# Designing an antibody against an Rpo operon protein

Our target is the Rpo operon protein from Haloarculaceae.

Target sequence: MEYEAVLDFAYDDSDSAALIEGSVAQEIAEIEGDRTRARLDRDGDTLSITIAAADPVALRAGMTTWTTLVEVAERAGGV

Starting antibody Fv, numbered sequentially along each chain: VH: QVQLVQSGAEVKKPGASVKVSCKAFGYLFLVAPIHWVRQAPGQGLEWVGWIHPIDGDTNYAQKFQGRVTMTRDTSISTAYMELSRLRSDDTAVYYCARQQLFVEALGIWGQGTMVTVSS VL: DIQMTQSPSSVSASVGDRVTIACRASESIEKYLNWYQQRPGKAPQLLIYAASSLESGVPSRFSGSGSGTDFTLTINSLQPEDFATYYCQQSYDTSWTFGGGTKLEIK

Every structure here is computed rather than measured, so take each effect on binding as a prediction.

## The light-chain loops and CDR-H2

We begin with light-chain Y32L, in CDR-L1, where the tyrosine rests against target Val57 and Arg60. The model's output is severely impaired binding, with no dependable placement of the antibody on the target. Leucine is still hydrophobic, so the likely loss is the broad, flat face of the ring. The starting design remains the current lead.

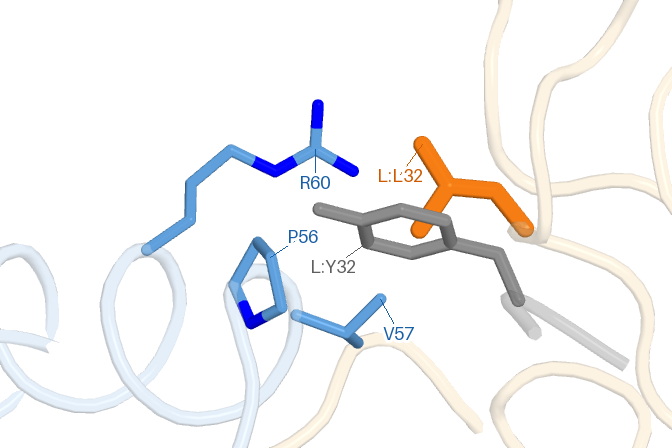
Light-chain Y32L beside target Pro56, Val57 and Arg60, with the old side chain gray, the new one orange and target residues blue. These views use one predicted model apiece and draw its polar contacts as dashes; the text follows the consensus of the predictions, so the two can differ.

Next is heavy-chain H52A, in CDR-H2, where the histidine lies against target Thr68 and hydrogen bonds to it. This variant is predicted to bind about as well as the current lead. Alanine makes no lasting contact, and heavy-chain Leu28 lets go of target Val72, which suggests that neither interaction contributes much. We keep the histidine.

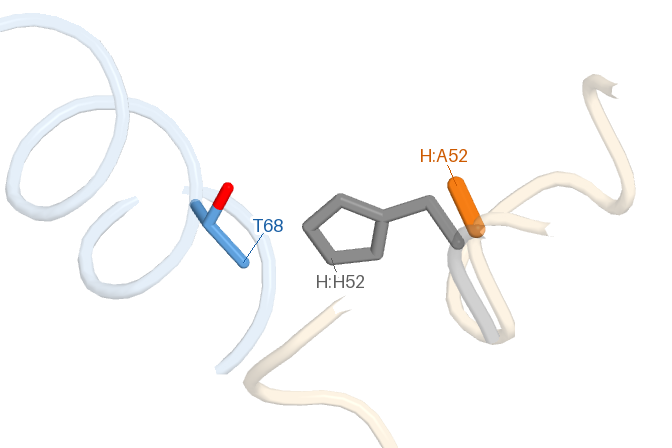
Heavy-chain H52A beside target Thr68.

Heavy-chain H52Q replaces that same partner of target Thr68 with a flexible amide. According to the prediction, the antibody is no better or worse at holding the target. Glutamine also finds no steady partner, so again the hydrogen bond looks dispensable. The current lead stands.

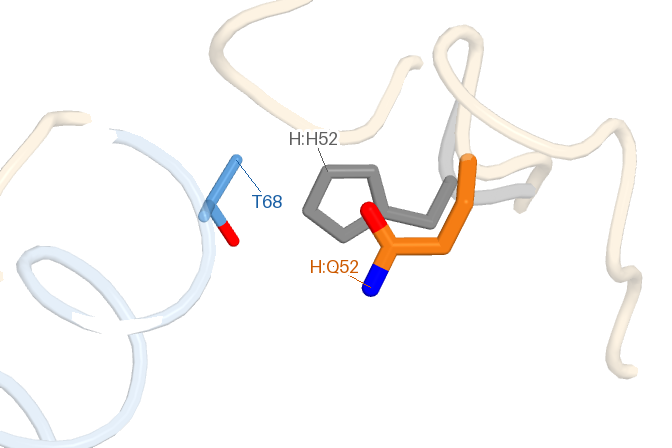
Heavy-chain H52Q beside target Thr68.

Now take light-chain T94S, in CDR-L3, where the threonine has no consistent contact. Predicted engagement with the target remains steady. Serine makes no contact either, so the missing methyl group probably goes unnoticed, and we leave this mutation behind.

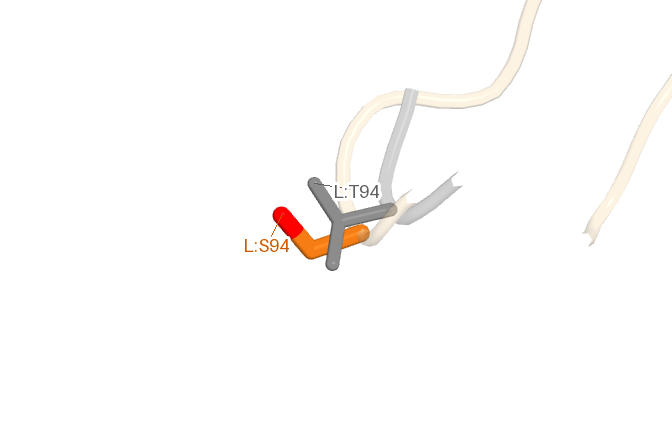
Light-chain T94S, with no target residue near enough to draw.

Light-chain S53L, in CDR-L2, replaces a serine that just grazes target Arg35. The model returns essentially unaltered binding. Leucine does settle against the arginine, while heavy-chain Leu28 loses touch with target Val72. The added contact apparently brings no net benefit, and serine stays.

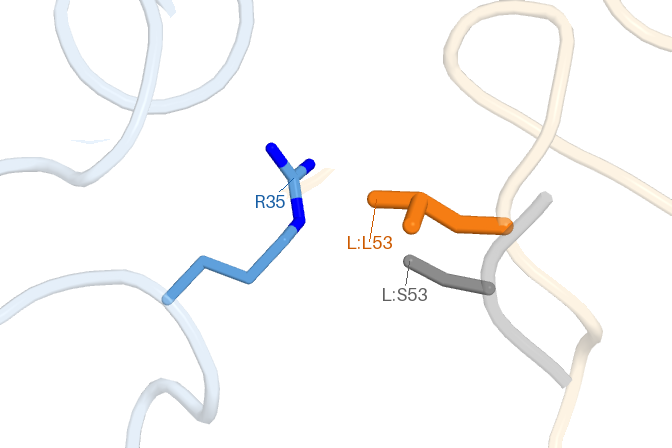
Light-chain S53L next to target Arg35.

Light-chain Y32F takes the hydroxyl off the ring that lies against target Val57 and Arg60. This variant binds better, the model predicts. Phenylalanine keeps both contacts and adds target Pro56. Set beside the leucine result, this suggests that the patch favors an aromatic ring, preferably a nonpolar one. This design becomes the current lead.

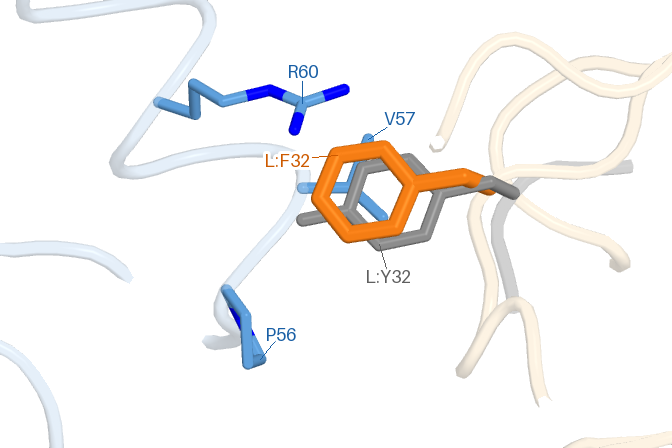
Light-chain Y32F with target Pro56, Val57 and Arg60.

## The heavy-chain loops and the light-chain rim

Now we combine heavy-chain V31I, I54V and F102N. Val31 touches target Leu69, and Ile54 meets target Glu71, Val72 and Arg75. Phe102, in CDR-H3, nestles among target Ile31, Glu32, Gly62, Thr65 and Trp66. According to the prediction, the combination is worse at holding the target.

The new isoleucine adds target Thr68, while the valine keeps only Glu71 and a backbone hydrogen bond to Arg75. Asparagine stays on target Thr65 and bonds to the backbone of target Ile31, but gives up most of the ring's packing. That loss is a plausible cause, though we cannot separate the mutations. None is kept.

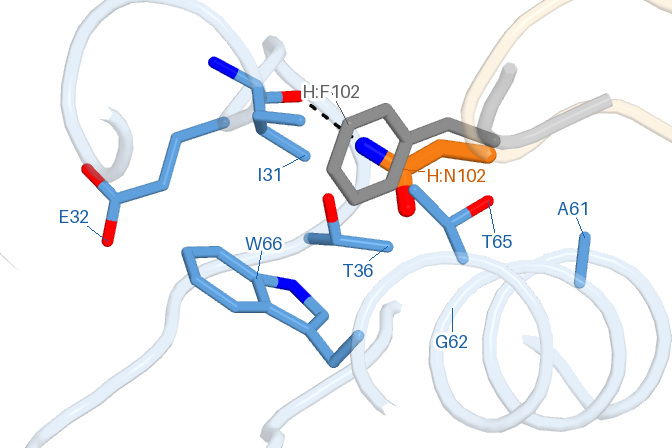
Heavy-chain F102N among target Ile31, Glu32, Gly62, Thr65 and Trp66.

Light-chain S53N returns us to the serine at the edge of target Arg35. Engagement is expected to stay about level. Asparagine leans on the arginine as leucine did, so extra contact here seems to matter little, whether polar or greasy. The current lead is unchanged.

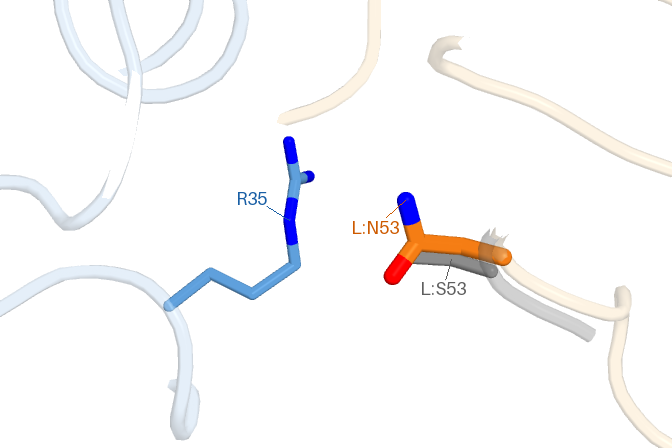
Light-chain S53N next to target Arg35.

The next design joins heavy-chain L28N and I54V with light-chain E30D. The leucine now only brushes target Val72, the glutamate skims target Pro56, and the isoleucine lies along target Glu71, Val72 and Arg75. The model reports improved binding, and all three mutations enter the current lead.

Valine stays against target Glu71 and Val72, and keeps its backbone hydrogen bond to Arg75 without packing against it. The other new side chains remain marginal, so the contacts do not explain the gain.

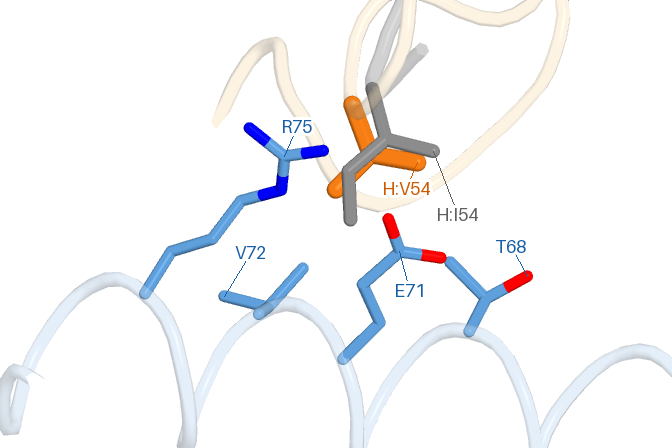
Heavy-chain I54V facing target Thr68, Glu71, Val72 and Arg75.

Consider heavy-chain L101S and F102E with light-chain S91Q. The leucine rests on target Thr65, the phenylalanine sits between the target's Ile31 region and the helix bearing Thr65 and Trp66, and the serine's backbone bonds to target Arg60. This variant is predicted to bind far worse.

The new serine offers only a backbone hydrogen bond to target Thr65, and glutamate scarcely reaches Ala61 and Thr65. Glutamine preserves the Arg60 bond. Elsewhere, heavy-chain Glu104 gains packing with target Arg60, and light-chain Ser53 bonds to target Arg35. Presumably these cannot offset stripping hydrophobic bulk from CDR-H3 and putting a negative charge near an acidic stretch of the target. We keep the current lead.

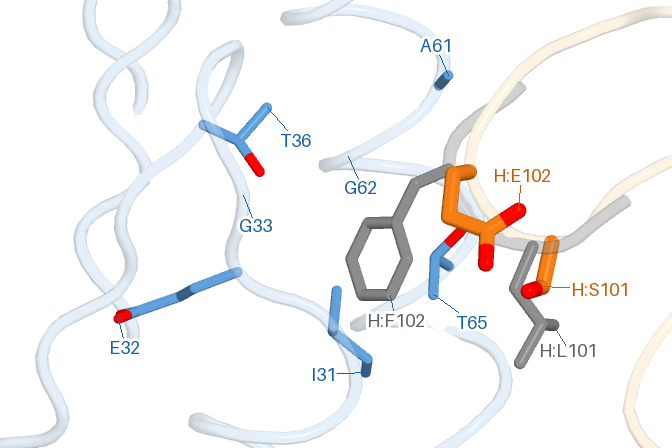
Heavy-chain F102E and L101S with target Ile31, Glu32, Ala61 and Thr65.

Now we try heavy-chain F102R and E104D with light-chain K31I. The phenylalanine occupies that same niche, the glutamate forms a salt bridge with target Arg60 and touches Ala61, and the lysine hardly reaches target Val57. According to the prediction, this antibody is better at holding the target, and it becomes the current lead.

Arginine lies against target Ile31 and hydrogen bonds to the target backbone at Glu30, Ile31 and Glu32. Its long, positive side chain plausibly suits the carbonyls exposed where a helix ends. Aspartate keeps the salt bridge, and the new isoleucine meets target Asp55 and Val57. Heavy-chain Leu30 also gains target Val72, while heavy-chain Leu101 gains target Ile31 and a backbone bond to Thr65. The credit belongs to the set as a whole.

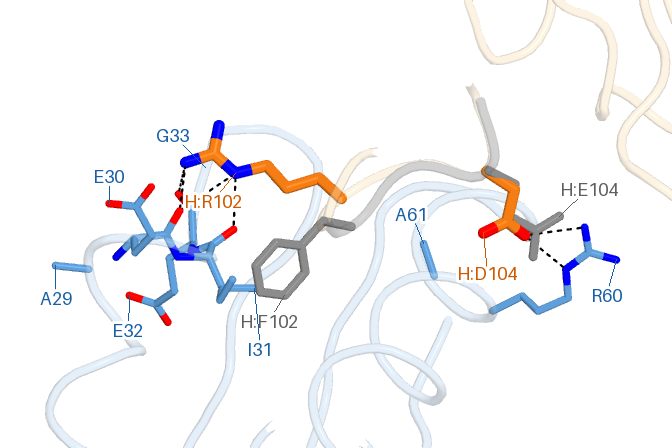
Heavy-chain F102R and E104D with target Glu30, Ile31, Glu32, Arg60 and Ala61.

## The loops around target Ile31, Val57 and Arg60

Next come heavy-chain R102K and light-chain F32L and Y92D. The arginine holds the target backbone we just saw, the phenylalanine covers target Pro56, Val57 and Arg60, and the tyrosine's backbone bonds to Arg60. Predicted engagement fades sharply, and we drop this design. There is no reliable complex to inspect. Leucine at light-chain position 32 was damaging alone, which makes it the natural suspect and leaves the lysine and aspartate unjudged.

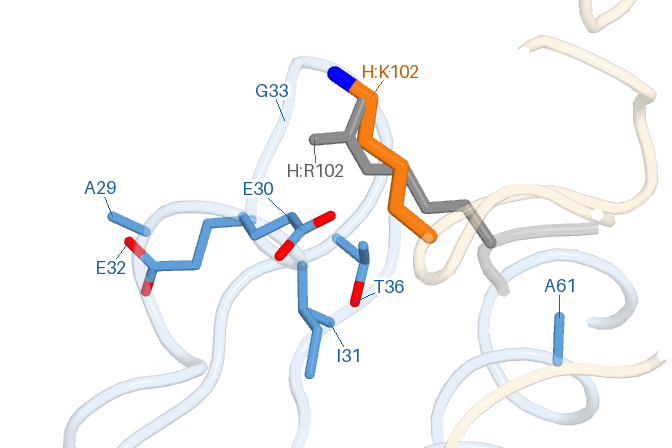
Heavy-chain R102K near target Glu30, Ile31 and Glu32.

Here are heavy-chain V31H and L101Y with light-chain I31Y. The valine contacts target Leu69, the leucine target Ile31 and Thr65, and the isoleucine target Asp55 and Val57. The model's output is greatly impaired binding.

Histidine reaches target Leu69 and Val72. Heavy-chain Tyr101 retains target Ile31 and the backbone bond to Thr65, but loses its packing on that threonine, and light-chain Tyr31 merely grazes target Val57. Heavy-chain Val103 also comes off target Val57, and light-chain Phe32 off Pro56. The rings may be too bulky for these spots, displacing their neighbors. The current lead stays.

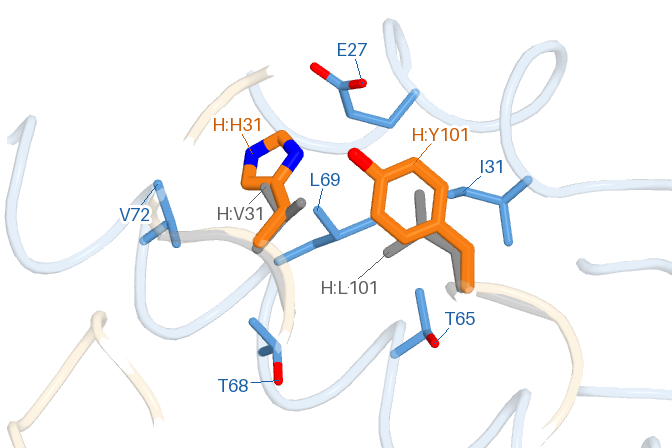
Heavy-chain L101Y and V31H with target Ile31, Thr65, Leu69 and Val72.

Light-chain F32V, S91Q and Y92W all surround target Arg60. The phenylalanine lies across it, along with Pro56 and Val57, while the serine and tyrosine bond to it through their backbones. This variant is expected to bind far worse, and is set aside. No trustworthy arrangement emerges, but losing the ring at light-chain position 32 would fit the earlier pattern. The larger CDR-L3 side chains could also contribute.

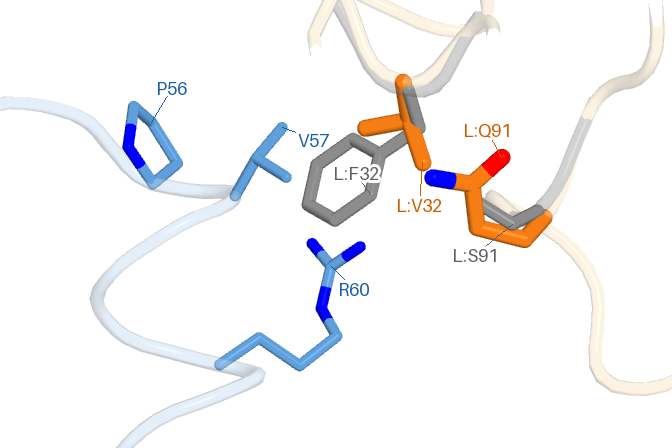
Light-chain F32V and S91Q around target Pro56, Val57 and Arg60.

Another design combines heavy-chain V31I and V103I with light-chain F32L. The valines touch target Leu69 and Val57 respectively, and the phenylalanine spans target Pro56, Val57 and Arg60. According to the prediction, the antibody becomes far worse at holding the target, so the current lead stands. Again the model cannot place it with confidence. Each valine grows by only a carbon, and the missing ring seems the likelier cause.

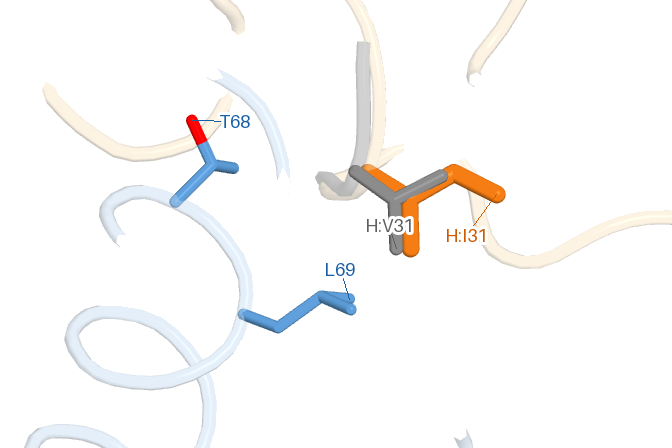
Heavy-chain V31I, laid onto the earlier design's pose, beside target Thr68 and Leu69.

Take heavy-chain L101I and D104I with light-chain I31L. The leucine sits against target Ile31 and Thr65, the aspartate pairs with target Arg60, and the isoleucine covers target Asp55 and Val57. Modeled engagement falls steeply, and these mutations are not kept.

Heavy-chain Ile101 retains only the backbone bond to target Thr65. Heavy-chain Ile104 touches target Arg60 and Ala61, but cannot form a salt bridge. Light-chain Leu31 keeps target Asp55, yet both it and heavy-chain Val103 lose Val57. The lost charge pairing and looser fit probably share responsibility.

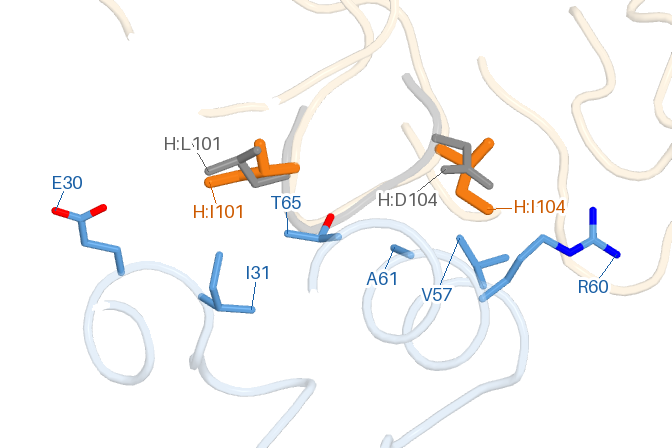
Heavy-chain L101I and D104I with target Ile31, Arg60, Ala61 and Thr65.

## The whole interface

The best design carries heavy-chain L28N, I54V, F102R and E104D, and light-chain E30D, K31I and Y32F. It is predicted to bind far better than the start, with a confidently modeled interface.

Its sequence: VH: QVQLVQSGAEVKKPGASVKVSCKAFGYNFLVAPIHWVRQAPGQGLEWVGWIHPVDGDTNYAQKFQGRVTMTRDTSISTAYMELSRLRSDDTAVYYCARQQLRVDALGIWGQGTMVTVSS VL: DIQMTQSPSSVSASVGDRVTIACRASESIDIFLNWYQQRPGKAPQLLIYAASSLESGVPSRFSGSGSGTDFTLTINSLQPEDFATYYCQQSYDTSWTFGGGTKLEIK

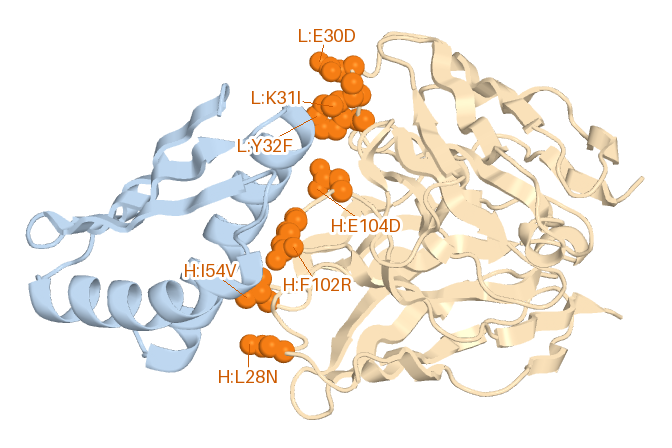
The final complex, with the target pale blue, the antibody pale orange and side chains that differ from the start as orange spheres.

So what does this target want? Most clearly, the predictions favor an aromatic ring at light-chain position 32, preferably phenylalanine, over target Pro56, Val57 and Arg60. Around it, they favor light-chain Ile31 and heavy-chain Val103 against target Val57, and an acid at heavy-chain position 104 to pair with target Arg60, which the backbones of light-chain Ser91 and Tyr92 also hold.

Near target Ile31, they favor leucine at heavy-chain position 101 and a large side chain at 102, either phenylalanine for packing or, as in the best design, arginine for reaching the target backbone. Heavy-chain Leu30, Val31 and Val54 add hydrophobic contact along the target helix bearing Leu69 and Val72. Apart from the light-chain ring, these preferences rest on combined mutations and modeled contacts, so hold them more loosely.

The predictions argue against aliphatic replacements for that ring and, more tentatively, against short polar or acidic residues at heavy-chain 101 and 102, losing the salt bridge, or crowding heavy-chain 101 and either chain's position 31 with rings. The mutations tried at heavy-chain 52 and light-chain 53 and 94 make little predicted difference.